# A helical minibinder against a bacteriocin immunity protein

The binder covers a largely helical surface on a bacteriocin immunity protein from Carnobacteriaceae. One part is a helix face where glycines lie among charged and polar side chains, and beside it sits an aromatic patch. The 94-residue minibinder meets this surface mainly through its first and fourth helices.

Target sequence: MSEKEKREKLMDAMSAAYSDPEVKKERYIHQLILDLAKQLNKGKDAHAVYFHLSQELRGYALGNNSKMPESLSNLYELARDNQQDYRKSYFKPFWKNKDEVV

Starting binder: DEVIEDLKDIVKNTRKLKEAVLDGDPEAVNKFDNYLKKLAKKSEDLKKVYNLWKKFIKRIKKNKKDKEKAEKLVYEFRDELLDLIEEIMKKRKQ

Here is the predicted structure of the unmutated complex.
Amino acid sequence: MSEKEKREKLMDAMSAAYSDPEVKKERYIHQLILDLAKQLNKGKDAHAVYFHLSQELRGYALGNNSKMPESLSNLYELARDNQQDYRKSYFKPFWKNKDEVV
Amino acid sequence: DEVIEDLKDIVKNTRKLKEAVLDGDPEAVNKFDNYLKKLAKKSEDLKKVYNLWKKFIKRIKKNKKDKEKAEKLVYEFRDELLDLIEEIMKKRKQ
């Protein structure tokens, strides 16, 4: 999957979730989706957004007996399946070189 | 299971943690510490969660002036916390 396709799939899934009336009832998640969509439009790395969403939606699932609106479940599956490469990159430089961080 | 419900509550209450820790709001940090400390008296599983929190707070204090490193520590803590909570929930549901 190309970088363009990753960004497009992410935006499509986020838009579907943002428009879902059941997601609108979840103020924190609804606002998070909007904020991340704005960051993507400003050029934020899509992999960072995949990682952030995967972590937040995992917390949502654990807190709600894995009950999710279908649009959030689709977004979570997409984020979970595509966050692994960024998670490794995000932690590896930090773990290996903690004293190099300014 | 009361411990499972407490763990769900912890997950929900950690949503605001990034801003509280990174903005240096000692009142909010103390509030969350007291919250987890009280829960830790209920069970050894909840005590493990409090111990992870205490370990995290020590690391944040060590890096309080480095916002980028502190932010990475918050995400690391969330990852470890969710792993721990999920493991506890699976064990208790058997």

All structures and binding outcomes here come from computed models, not measurements. Each candidate is made from the best design so far and compared with it, and substitutions are always in the binder.

## The fourth helix and its flanks

The first candidate combines L73→I and L82→P. L73 rests on target F94, while L82 lies across target Q55, R58, G59 and L62. Predicted binding falls sharply, and the model no longer places the binder reliably. Proline lacks a backbone amide hydrogen and fits badly within a helix, making it the likelier cause, though this pair cannot establish that.

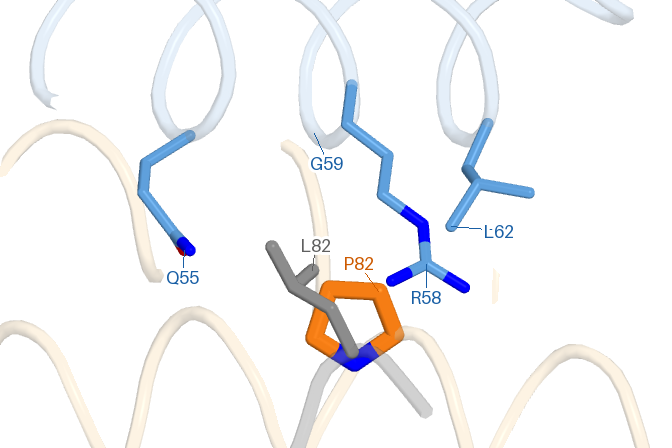
L82→P beside target Q55, R58, G59 and L62, with the old side chain gray, the new one orange and target residues blue. Each close-up shows one of several predicted models, with close polar atoms joined by dashes; the discussion ignores those that don't recur across predictions.

Next come K72→L and D83→P. K72 lies against target Y90, and D83 forms a salt bridge with target R58. After these substitutions, the binder is predicted to bind more loosely. L72 reaches both Y90 and F94 on the target, but P83 can only touch R58, and binder R78 loses its bridge to target E56, which binder K18 picks up. Lost charge pairing and a strained helix could both contribute.

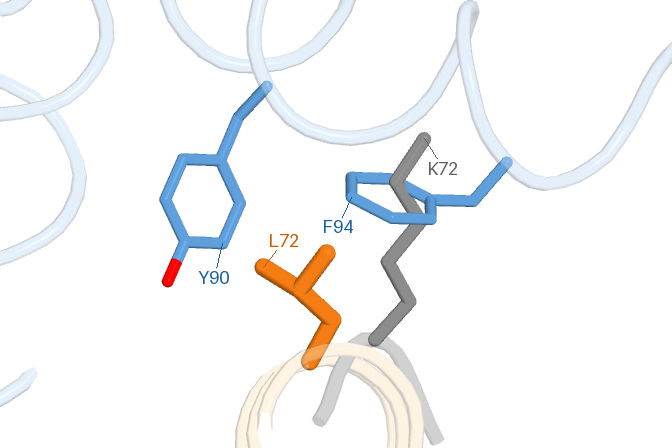
K72→L with target Y90 and F94.

K18→R alters a first-helix residue with no consistent target contact. With it in place, the binder is expected to match the best design so far. Arginine also stays clear of the target, and a new backbone hydrogen bond between binder R15 and target Y28 brings no evident benefit.

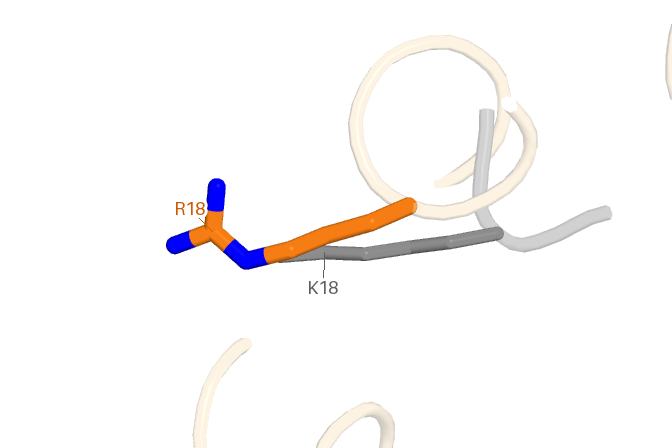
K18→R, with no target residue near enough to draw.

On the third helix, R59→Q replaces an arginine that only grazes target W95. This leaves predicted binding essentially unaltered. Q59 settles against target F94, and binder K72 hydrogen-bonds to the backbone of target Y90, apparently an even exchange at the rim.

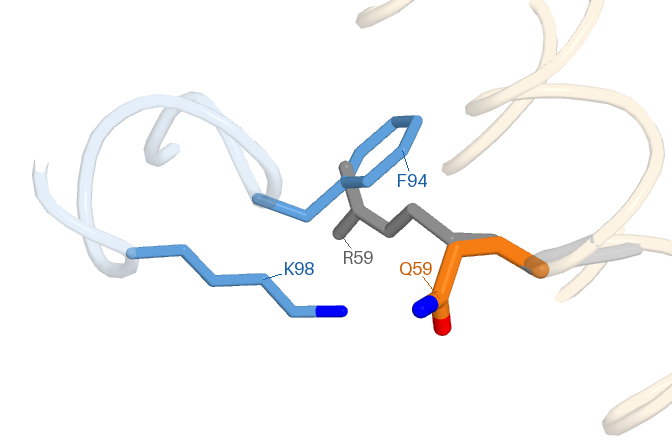
R59→Q near target F94 and K98, with the old binder superimposed on the new pose.

L82→P now appears alone, again replacing the leucine that covers target Q55, R58, G59 and L62. Predicted binding drops steeply, and no reliable pose emerges. This proline is therefore enough to produce a loss like the first candidate's, probably by distorting the helix while removing a central hydrophobic contact.

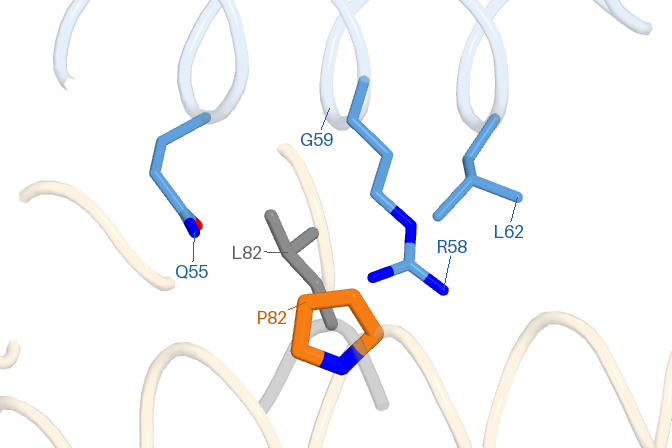
L82→P against target Q55, R58, G59 and L62.

R15→Q comes with I60→V. R15 leans on target Y28, whereas I60, in the third helix, has no lasting contact with the target. The binder is predicted to bind much as before. Glutamine keeps the Y28 contact and valine stays out of the interface, which suggests that Y28 needs no positive charge beside it.

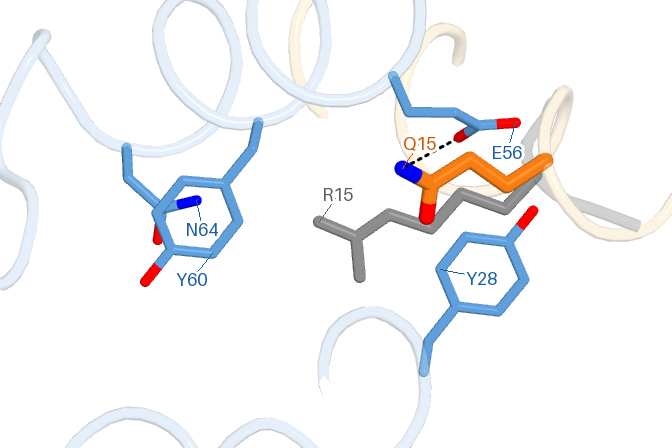
R15→Q among target Y28, E56, Y60 and N64.

## Charges along the fourth helix

E71→L replaces a glutamate that just brushes target Y90. The result is predicted to bind about as well as the best design so far. Leucine makes no persistent target contact, so its hydrophobic surface presumably has nothing to bury against.

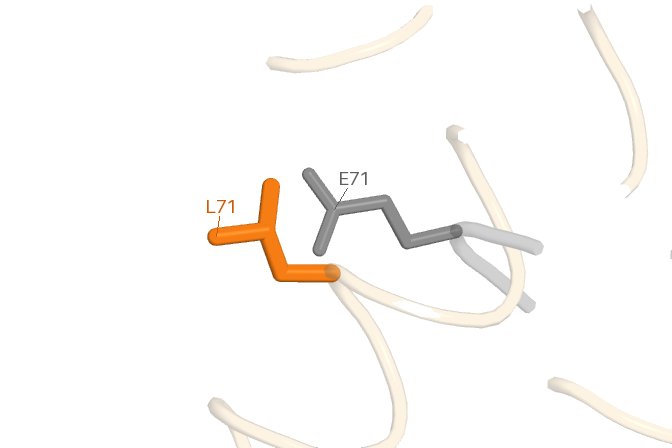
E71→L, with no target residue within drawing range.

D79→S and E86→D change two acids together. D79 pairs with target R87, while E86 pairs with target R58 and touches L62. Together they reduce predicted binding, and the pose becomes uncertain. Serine removes a charge and aspartate shortens a side chain's reach, so both salt bridges may suffer, but their shares cannot be separated.

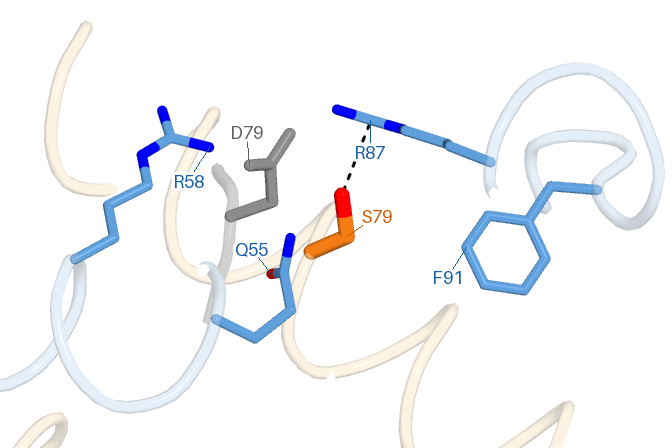
D79→S amid target Q55, R58, R87 and F91.

E76→K reverses the charge of a residue lying against target F91 and W95. Predicted binding goes up. K76 contacts target F91 and F94, and binder R15 gains a backbone hydrogen bond to target Y28. Lysine plausibly suits this patch because its methylenes can lie along aromatic rings and its positive tip is compatible with their electron-rich faces. The lysine is carried forward, making the first change to the starting design.

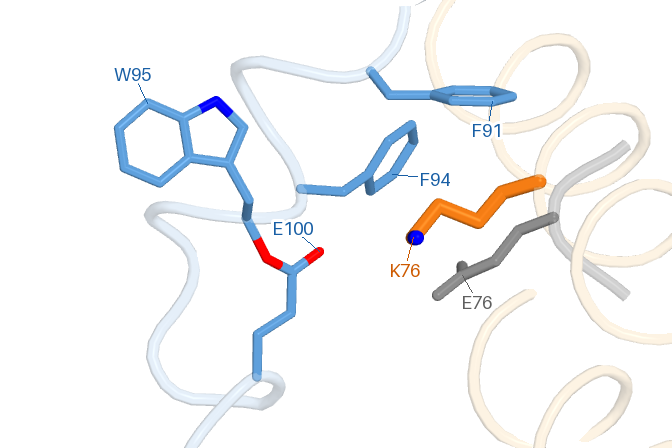
E76→K with target F91, F94, W95 and E100.

## The aromatic patch and the glycine face

R59→I is paired with E71→A. In the current model, R59 lightly touches target D99 and E100, and E71 skims target Y90. After these substitutions, the binder is expected to bind less tightly. I59 meets target V101, A71 has no regular partner, and contacts shift elsewhere, with binder K8 losing its hydrogen bond to target N65. Removing a positive charge near target acids might matter, but glutamine was tolerated at 59 before K76 arrived, so the cause remains unclear.

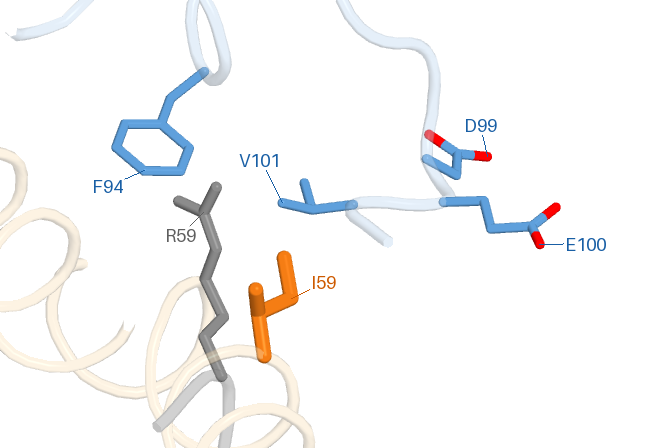
R59→I near target F94, D99, E100 and V101.

The next candidate introduces N63→Y and L82→Y. Binder N63, on the third helix, has no stable target contact, and L82 now covers target R58, G59 and L62. This design is predicted to outbind the best design so far. Y82 keeps those partners, while Y63 grazes target F94. Binder V11 also reaches target L62, and binder D79 hydrogen-bonds to target Q55. A broad ring could fill the space over the glycine while preserving the helix, although the gain belongs to the pair. Both tyrosines are kept.

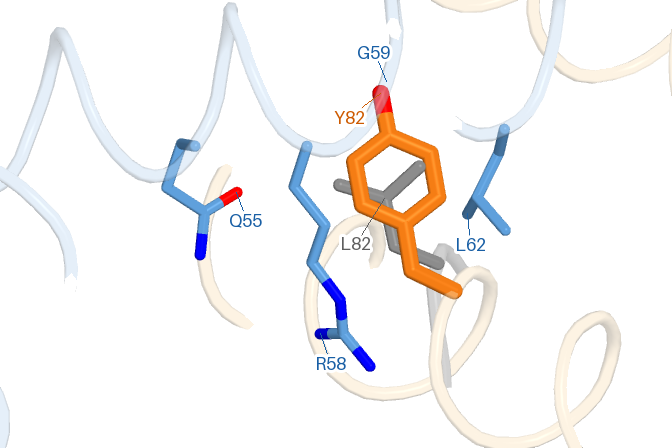
L82→Y over target Q55, R58, G59 and L62.

K72→M is combined with R78→S. K72 rests on target Y90 and F94, and R78 forms a salt bridge with target E56. In this binder, the pair weakens predicted binding. Methionine adds target P93 to its partners, but serine only grazes target Q55, and binder L73 leaves target F94. Binder K18 again takes up E56. The other candidate that lost both K72 and the R78 bridge also fared worse, hinting that one or both matter, though neither is tested alone.

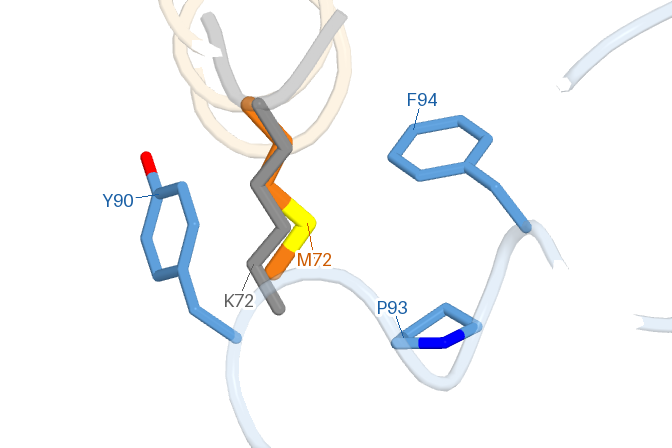
K72→M alongside target Y90, P93 and F94.

Y63→Q replaces the binder tyrosine at the very edge of target F94. The predicted effect on binding is downward. Q63 makes only a glancing contact with target V101. Such slight contacts explain little, but the result suggests that Y63 contributed to the earlier gain, perhaps through its bulk or by steadying the binder's own helices.

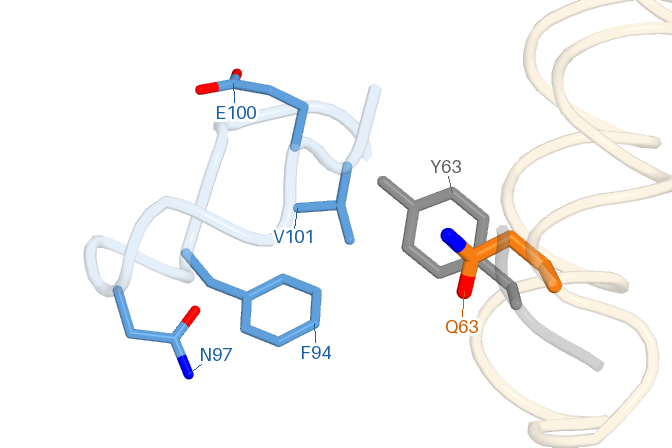
Y63→Q near target F94, N97, E100 and V101.

## The first helix and the aromatic edge

K8→M arrives with Y75→A. K8 touches target G63 and hydrogen-bonds to N65, while Y75 spreads across target F51, H52, Q55, Y90 and F91. After these substitutions, the binder is predicted to bind more tightly. M8 lies along target G63, N64 and N65, and A75 touches target F91 and makes a backbone hydrogen bond to Q55. Binder R78 and Y82 now reach target Q55, and binder V11 reaches target G63. Removing the ring may let the helices seat more closely, or methionine may fit the shallow surface better. Neither is isolated, and both are carried forward.

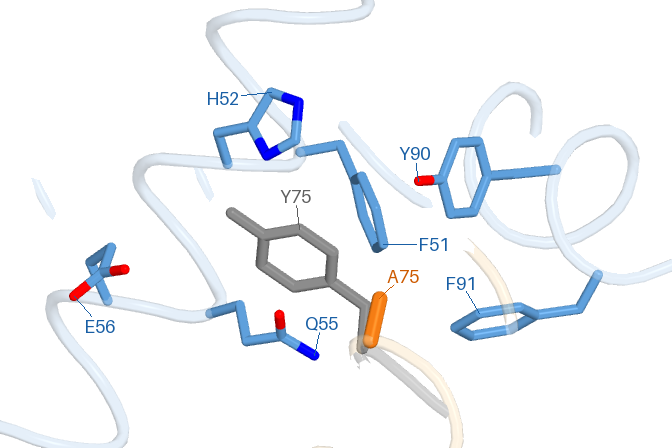
Y75→A with target F51, H52, Q55, E56, Y90 and F91.

R15→Q returns on its own, at the arginine resting on target Y28. With it in place, predicted binding is level with that of the best design so far. Glutamine again preserves the contact, supporting the idea that this site needs a side chain to lean on the ring more than it needs a charge. The arginine stays.

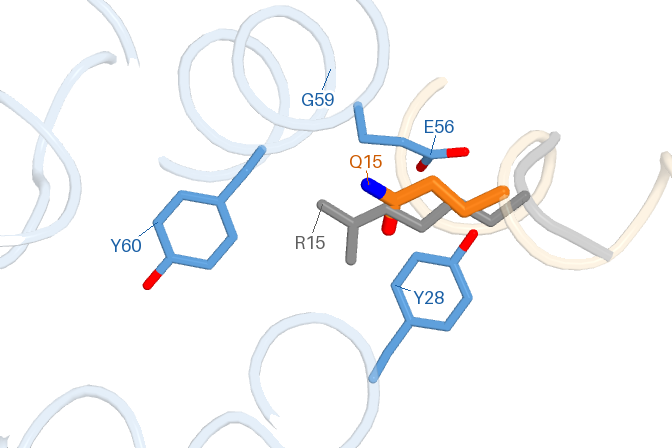
R15→Q beside target Y28, E56, G59 and Y60.

K69→I changes a fourth-helix lysine that by now scarcely reaches target F94. It makes no appreciable difference to predicted binding. Isoleucine does sit against F94, but binder K72, L73 and K76 already contact that ring, so there may be little left to gain. The lysine is retained.

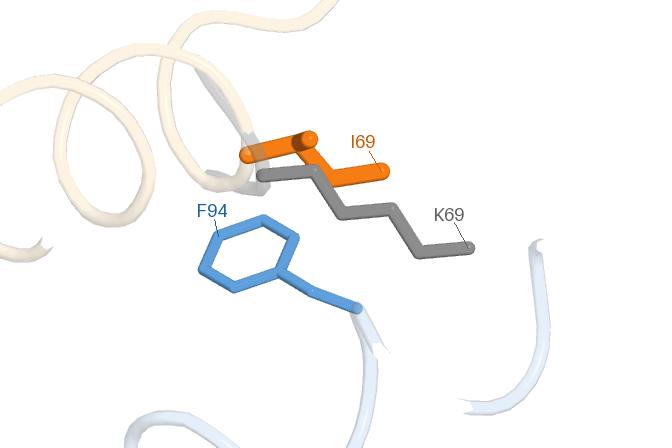
K69→I next to target F94.

## What this surface wants

The best design overall carries K8→M, N63→Y, Y75→A, E76→K and L82→Y. Its interface is modelled with confidence, and it is predicted to bind far better than the starting design.

Final binder: DEVIEDLMDIVKNTRKLKEAVLDGDPEAVNKFDNYLKKLAKKSEDLKKVYNLWKKFIKRIKKYKKDKEKAEKLVAKFRDELYDLIEEIMKKRKQ

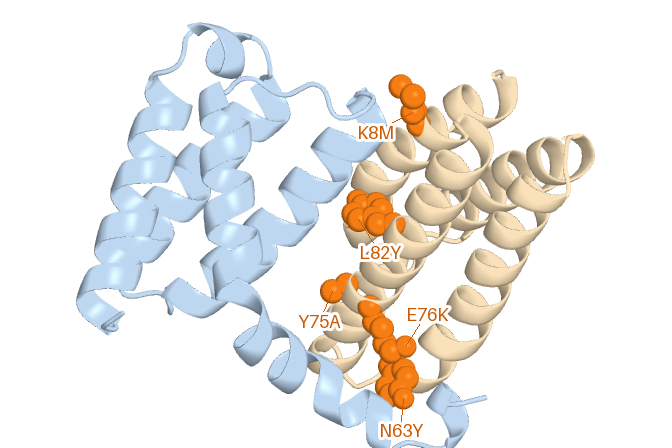
The final complex, with the target pale blue, the binder pale orange and side chains that differ from the start as orange spheres.

The predictions favor an unbroken fourth helix with a substantial side chain at binder position 82, leucine or tyrosine, covering target G59 between Q55, R58 and L62. Around it, they favor keeping the charge pairs: binder D79, D83 and E86 facing target R58, D79 also meeting target R87, and binder R78 facing target E56. The evidence for these comes from paired substitutions.

At the target's aromatic patch, lysine is preferred to glutamate at binder position 76, alongside K72 and L73, and tyrosine is preferred to glutamine at 63. Alanine at 75 is favored in combination with methionine at 8, which joins binder V11 and K12 over target G63. Binder position 15 accepts arginine or glutamine against target Y28.

The things to avoid are proline within the fourth helix, especially at 82, and trimming the charged side chains that reach the target's arginines and E56. Extra hydrophobicity at the rim, at binder position 69 or 71, brings no predicted gain on its own.